User: The target is a response regulator receiver domain-containing protein from Sphingobacteriaceae: MKKLIYVLEDDEDIRDILSIFFSDFDLEVKTFEDIKGFKEVMEISIPDLYILDINLPDGSGLDLADCIAAKDSTKNIPILLMSAHMNTQDISDSKFIKGFIQKPFDLYFMKEKVMELLAAS

The starting minibinder is: SEEERLFRLYKEKLREMAEERGYAVDEEGLNIATRILLKFMRRNAEQGDGGESEEEALERFANKIMKDFPFFTKPEEEQQ

The predicted pose of the binder on its target:
Amino acid sequence: MKKLIYVLEDDEDIRDILSIFFSDFDLEVKTFEDIKGFKEVMEISIPDLYILDINLPDGSGLDLADCIAAKDSTKNIPILLMSAHMNTQDISDSKFIKGFIQKPFDLYFMKEKVMELLAAS
Amino acid sequence: SEEERLFRLYKEKLREMAEERGYAVDEEGLNIATRILLKFMRRNAEQGDGGESEEEALERFANKIMKDFPFFTKPEEEQQ
């Protein structure tokens, strides 16, 4: 069975590139451009990993990560955050946030992190 | 095969675009970027209706990949 990844990112070309890149590694990728669209699916379909941009046009990926962590159906699914700012004092203490991916993207680092988290699950 | 010919064609196009912009080109990074480009162009053609030419889509991809995905480096940034 293919592992399923949800990616929340507002840039269409970034969504396309990430979807294409991960498909080469036998992964199914579903992408969302905003929190509204993500929330419409959140309780219907549960992925093996969330990758969330922190800065979204309709809110914060950090707040969404809190919503995911609060629900029994999704609280154990790992979360990676994407950020233009990497600050060690950002929410590094969360048990459900398993890491941060700095923009601009190192796709190999991202792939290694994703595969590590999917294997641990 | 046709896929292999397209890969080589797009690889050389992407290499030329990176070099013209002053990027140093790593062969492994270029191969990866080219595989992504092939599928990007296929998906872009399947969406069909945007009025964007093949050349415009290629330019858009190259700009995005060089800006947001550091497969390529500029030598002047390494001299600091």

Where do they meet?

Model: The target offers a helix bearing acidic E12, D13, D16 and D24 beside hydrophobic I14, I17, I20 and F21, plus a neighbouring stretch from P104 to Y108. The binder faces these with its second and third helices and the following loop. All structures and binding changes here are computed, not measured.

User: How does binding shift, if at all, with N44K and Q47R in the binder?

Model: It is predicted to shift upward, making this variant the running best. Neither original residue holds a steady contact. R47 now forms a salt bridge with target D16, while K44 has no steady partner. Positive charge plausibly suits this acidic patch.

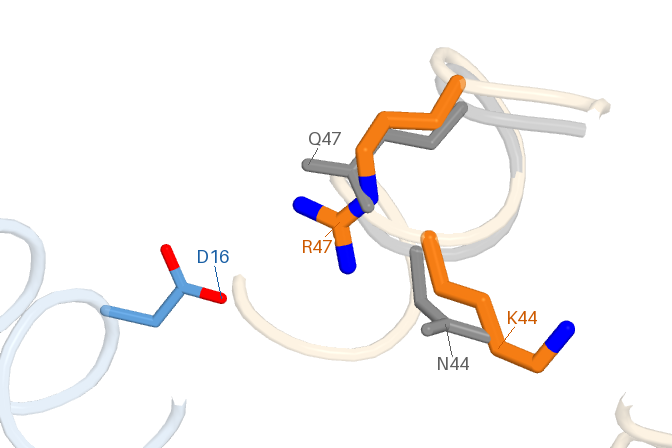
Q47R and N44K near target D16, with old side chains gray, new ones orange and target residues blue. Only one of the repeated predictions is pictured each time, with dashes for its possible hydrogen bonds; the discussion ignores those that don't recur across predictions.

User: Is binding stronger or weaker with R43E and F69G?

Model: Much weaker, by prediction, so both are dropped. R43 pairs with target D16 and touches S19 and I20, while F69 rests against I14, I17, L18, F105 and L107. The variant has no reliable placement; charge repulsion and lost hydrophobic packing could both contribute.

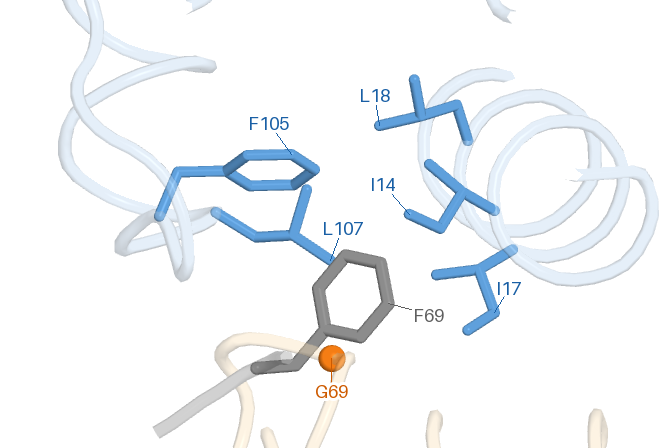
F69G beside target I14, I17, L18, F105 and L107.

User: Do I36D, F61N and F71N strengthen the binder's hold?

Model: No, predicted binding gets far weaker, and all are discarded. I36 covers target I17, I20 and F21, F61 meets I17, and F71 meets L107. The variant finds no dependable position, probably because polar groups suit these greasy surfaces poorly.

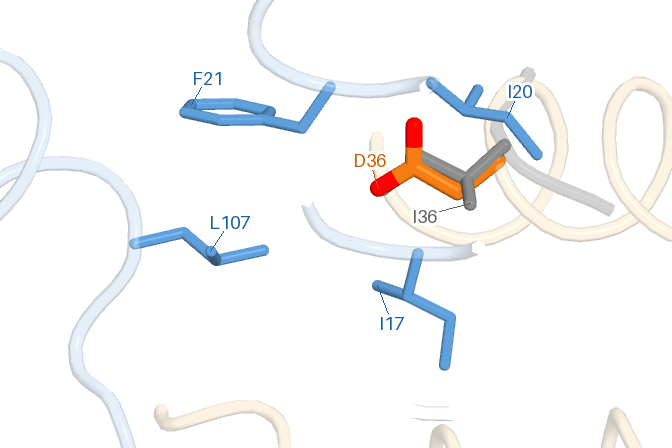
I36D, laid onto the earlier pose, with target I17, I20, F21 and L107.

User: What's the likely effect of K39W with R43T?

Model: Likely a large loss in binding, so the running best stands. K39 and R43 both lie against target I20 while pairing with D24 and D16, respectively. Neither replacement can form those salt bridges, which may be why the variant's placement becomes uncertain.

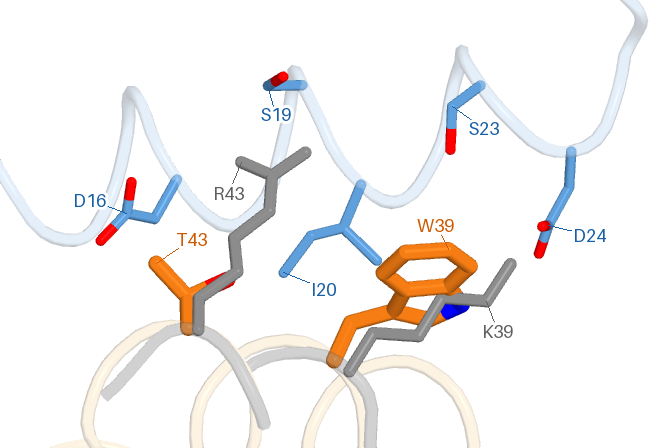
K39W and R43T, laid onto the earlier pose, near target D16, I20 and D24.

User: Should R60H bind worse than the running best?

Model: Yes, worse in the prediction, so R60 stays. Its salt bridge with target D13 becomes a hydrogen bond from the shorter, mostly neutral histidine. New salt bridges from binder K44 and R47 apparently fail to compensate.

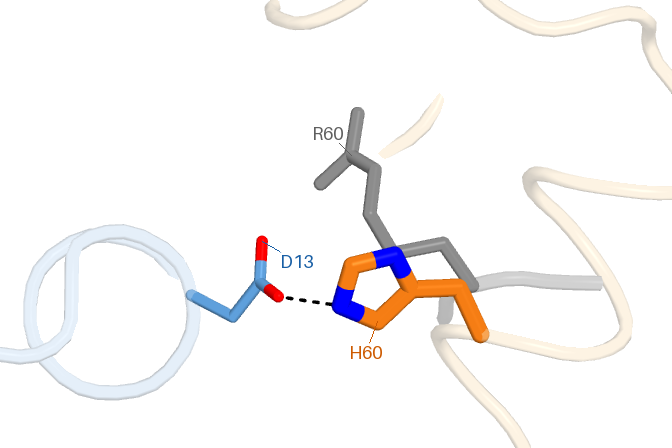
R60H beside target D13.

User: Do F40R, K64E and F69W tend to improve or spoil binding?

Model: They are predicted to spoil it badly, and none is kept. F40 lies against target D13 and D16, K64 pairs with D11, and F69 occupies the hydrophobic patch. No trustworthy arrangement emerges. E64 may repel D11 and W69 may crowd its neighbours, but the blame cannot be divided.

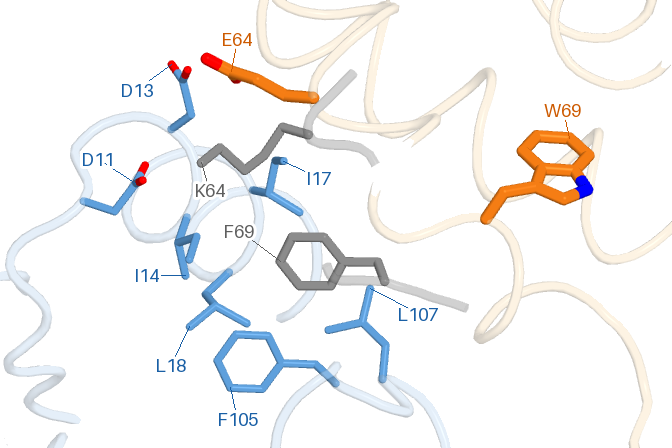
F69W and K64E, laid onto the earlier pose, near target D11, I14, I17 and F105.

User: Which way does binding shift with L58I, K67P and D68S?

Model: Upward in the model, giving a new running best. Position 58 has no steady target contact either way. P67 rests on target P104, which lysine only grazes. D68 has a backbone hydrogen bond to target F105; S68 bonds to F105's backbone through its side chain and to L107 backbone to backbone. Closer pairing with this stretch may explain the gain.

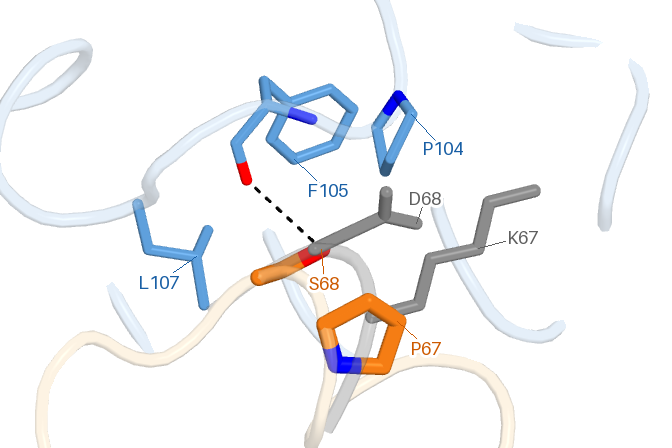
D68S and K67P with target P104, F105 and L107, the old binder laid onto the new pose.

User: Stronger or weaker with F69L?

Model: Stronger, as predicted, and L69 joins the running best. By now F69 sits against target F21, L107 and Y108, and leucine keeps only L107 and Y108. The smaller side chain may fit more comfortably, though the contacts alone don't explain the gain.

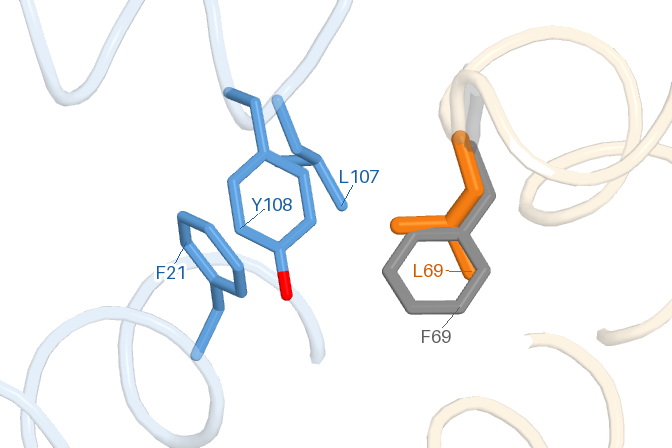
F69L with target F21, L107 and Y108.

User: Do F40Y, R47K and P70D tighten the hold?

Model: No, modelled binding weakens, so they are set aside. Y40 gains a hydrogen bond to target D13 but gives up phenylalanine's contacts with D16 and I17. K47 keeps the salt bridges but no longer packs against target E12, and D70 loses proline's contact with Y108. Reduced packing is a plausible cause.

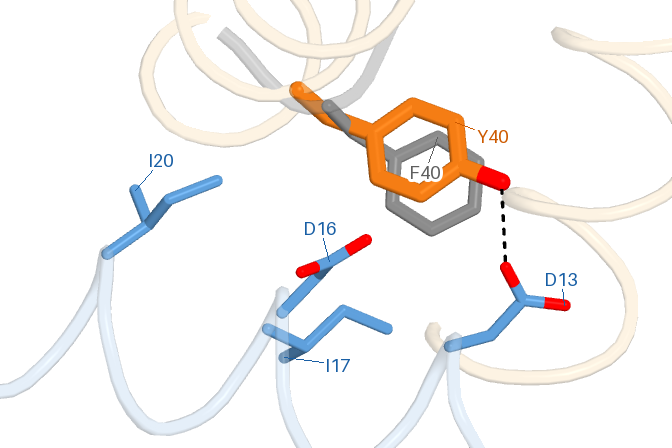
F40Y with target D13, D16, I17 and I20.

User: What is R47Q likely to do?

Model: Likely a loss in binding, so R47 remains. Arginine forms salt bridges with target E12 and D16, whereas neutral glutamine merely brushes them. This lone reversal suggests that the charge at 47 matters.

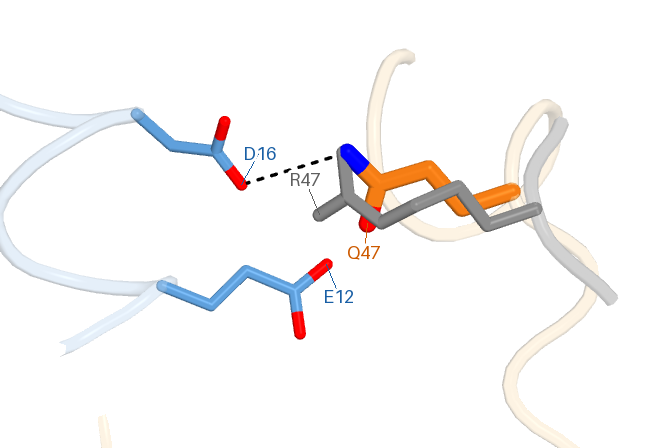
R47Q near target E12 and D16.

User: Should the variant with R43K and L69F bind worse than the running best?

Model: Yes, it is expected to, and it is dropped. K43 still lies against target D16 and I20 but lacks arginine's salt bridge to D16. F69 touches target L107 and Y108 just as leucine does, though it undoes an earlier gain. Either substitution could contribute.

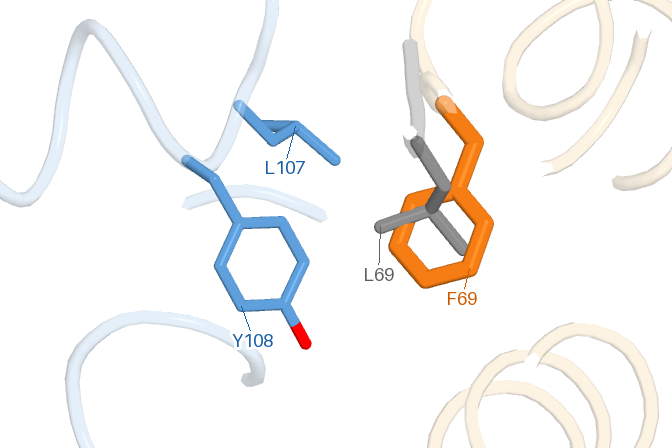
L69F beside target L107 and Y108.

User: Do I36L and K39Y improve binding or spoil it?

Model: They spoil it severely in the prediction, so neither carries forward. Position 36 moves from target I20 to F21. Y39 keeps lysine's contact with I20 but loses its salt bridge to D24. Binder R35 picks up D24, apparently without repairing the damage.

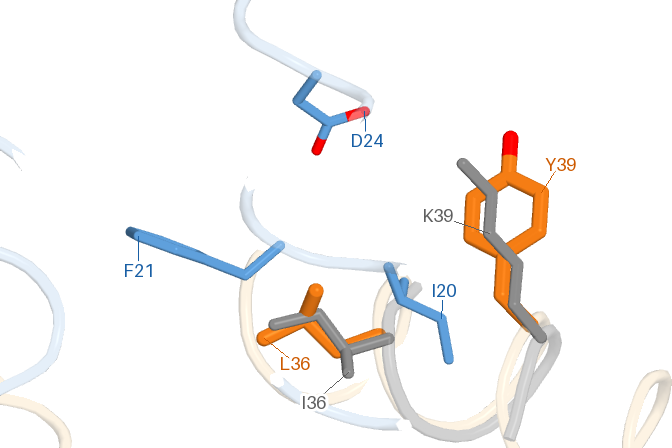
K39Y and I36L with target I20, F21 and D24.

User: How does binding shift with F61M and S68W?

Model: Sharply downward, by computation, leaving the running best unchanged. M61 keeps target I17 and adds D13. W68 reaches target I14 but forfeits serine's hydrogen bond to F105. Binder F40, R43 and R47 also lose some packing, so the bulky ring may be displacing the binder.

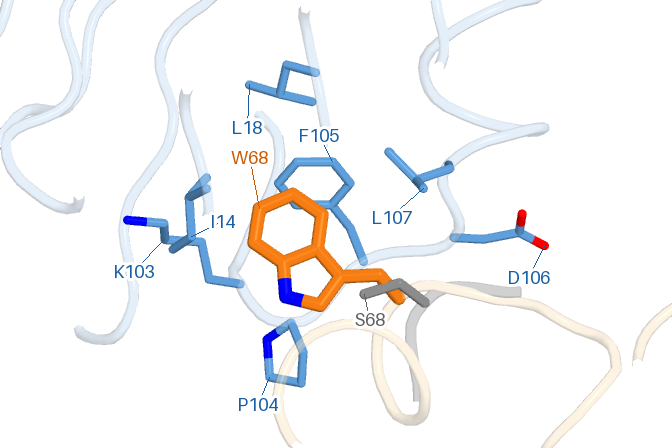
S68W among target I14, P104, F105 and L107.

User: Pick the word for F40R with S68V: stronger or weaker?

Model: Weaker, by a large predicted margin, and both are rejected. R40 gains salt bridges to target D13 and D16 but loses phenylalanine's contact with I17. V68 adds packing on target P104 and F105 but lacks the hydroxyl that bonds to F105. Extra charge pairs apparently cannot offset these losses.

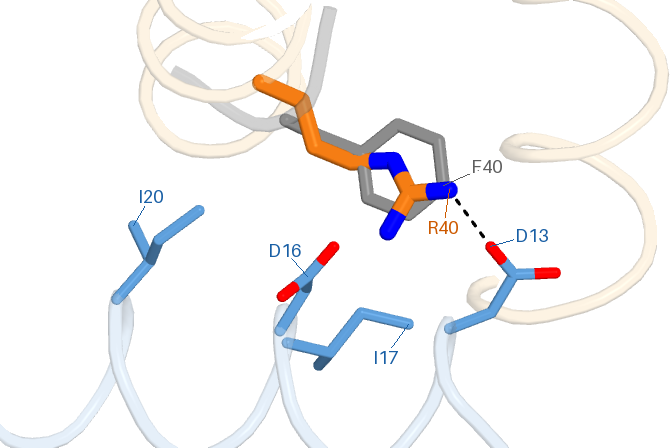
F40R with target D13, D16, I17 and I20.

User: Do D49R and K64I strengthen the hold?

Model: Yes, they strengthen predicted binding, and both enter the running best. I64 trades lysine's salt bridges with target D11 and D13 for packing against D13, I14 and I17, plausibly covering hydrophobic surface better. Position 49 has no steady contact before or after, but its charge reversal could also help near an acidic site.

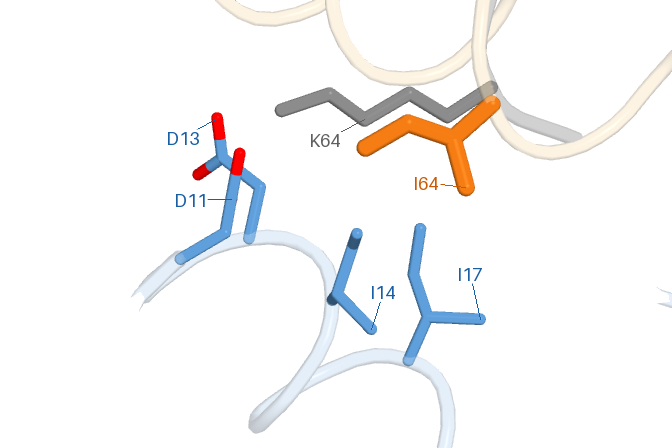
K64I with target D11, D13, I14 and I17.

User: What's the likely effect of P75V and E76A?

Model: Likely no real change, so the running best stays. Neither loop position holds a steady target contact in either form. Binder K44 gains a salt bridge with target D16, without evident benefit.

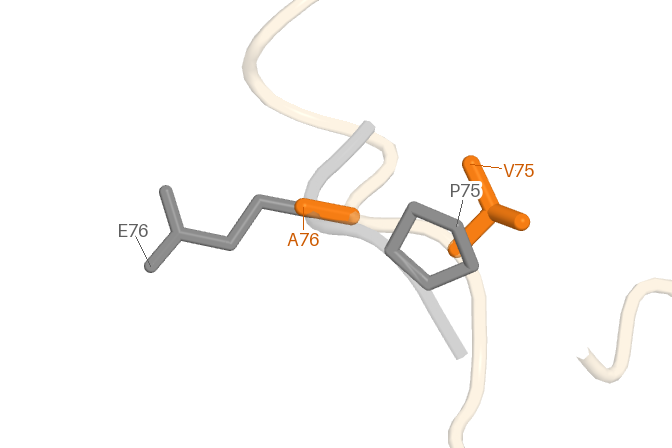
P75V and E76A, with no target residue close enough to draw.

User: Should F71H with E76A bind worse than the running best?

Model: No, it is predicted to bind about the same, and it is not adopted. F71 leans on target Y108, which histidine hardly reaches, and position 76 stays out of steady contact. That ring contact seems to contribute little.

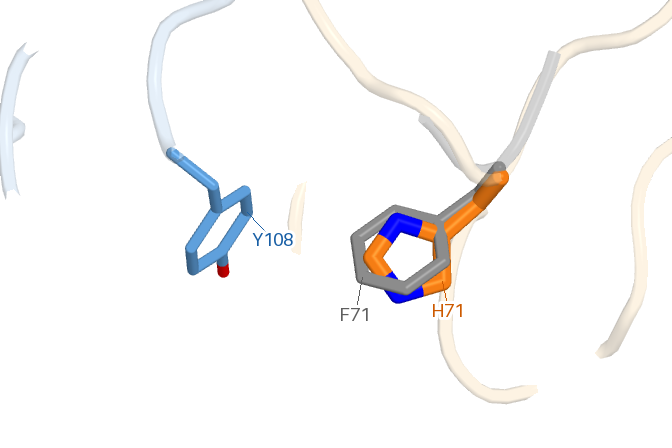
F71H beside target Y108.

User: Which design is best overall?

Model: The one carrying N44K, Q47R, D49R, L58I, K64I, K67P, D68S and F69L. It is predicted to bind far better than the start, with a confidently modelled interface.

Its sequence is: SEEERLFRLYKEKLREMAEERGYAVDEEGLNIATRILLKFMRRKAERGRGGESEEEAIERFANIIMPSLPFFTKPEEEQQ

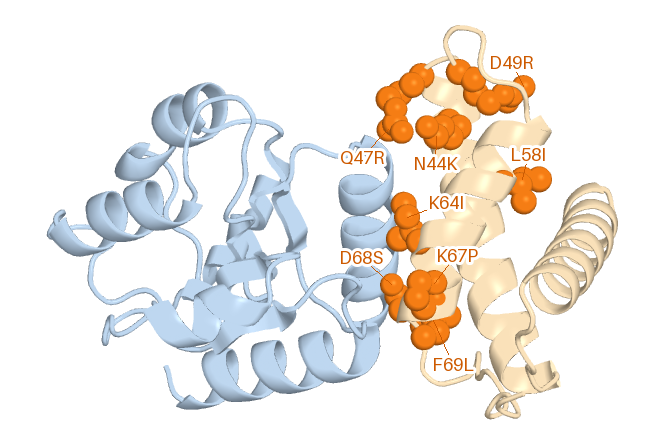
The final complex, target pale blue and binder pale orange, with side chains that differ from the start as orange spheres.

User: What does this target want from a binder?

Model: The predictions favor positive side chains facing the target's acids: binder K39 at D24, R43 at D16, K44 and R47 around E12, and R60 at D13. Single substitutions support R47 and R60 most directly.

They also favor hydrophobic binder residues, I36, F40, F61 and I64, over target I14, I17 and I20. Along target P104 to Y108, they favor P67, a small hydrogen-bonding S68, and leucine over phenylalanine at 69. Binder positions 71, 75 and 76 look more tolerant.

The predictions argue against removing positive charge at 39, 43, 47 or 60, placing polar groups on the hydrophobic patch, and enlarging position 68, although much of that evidence comes from combined substitutions.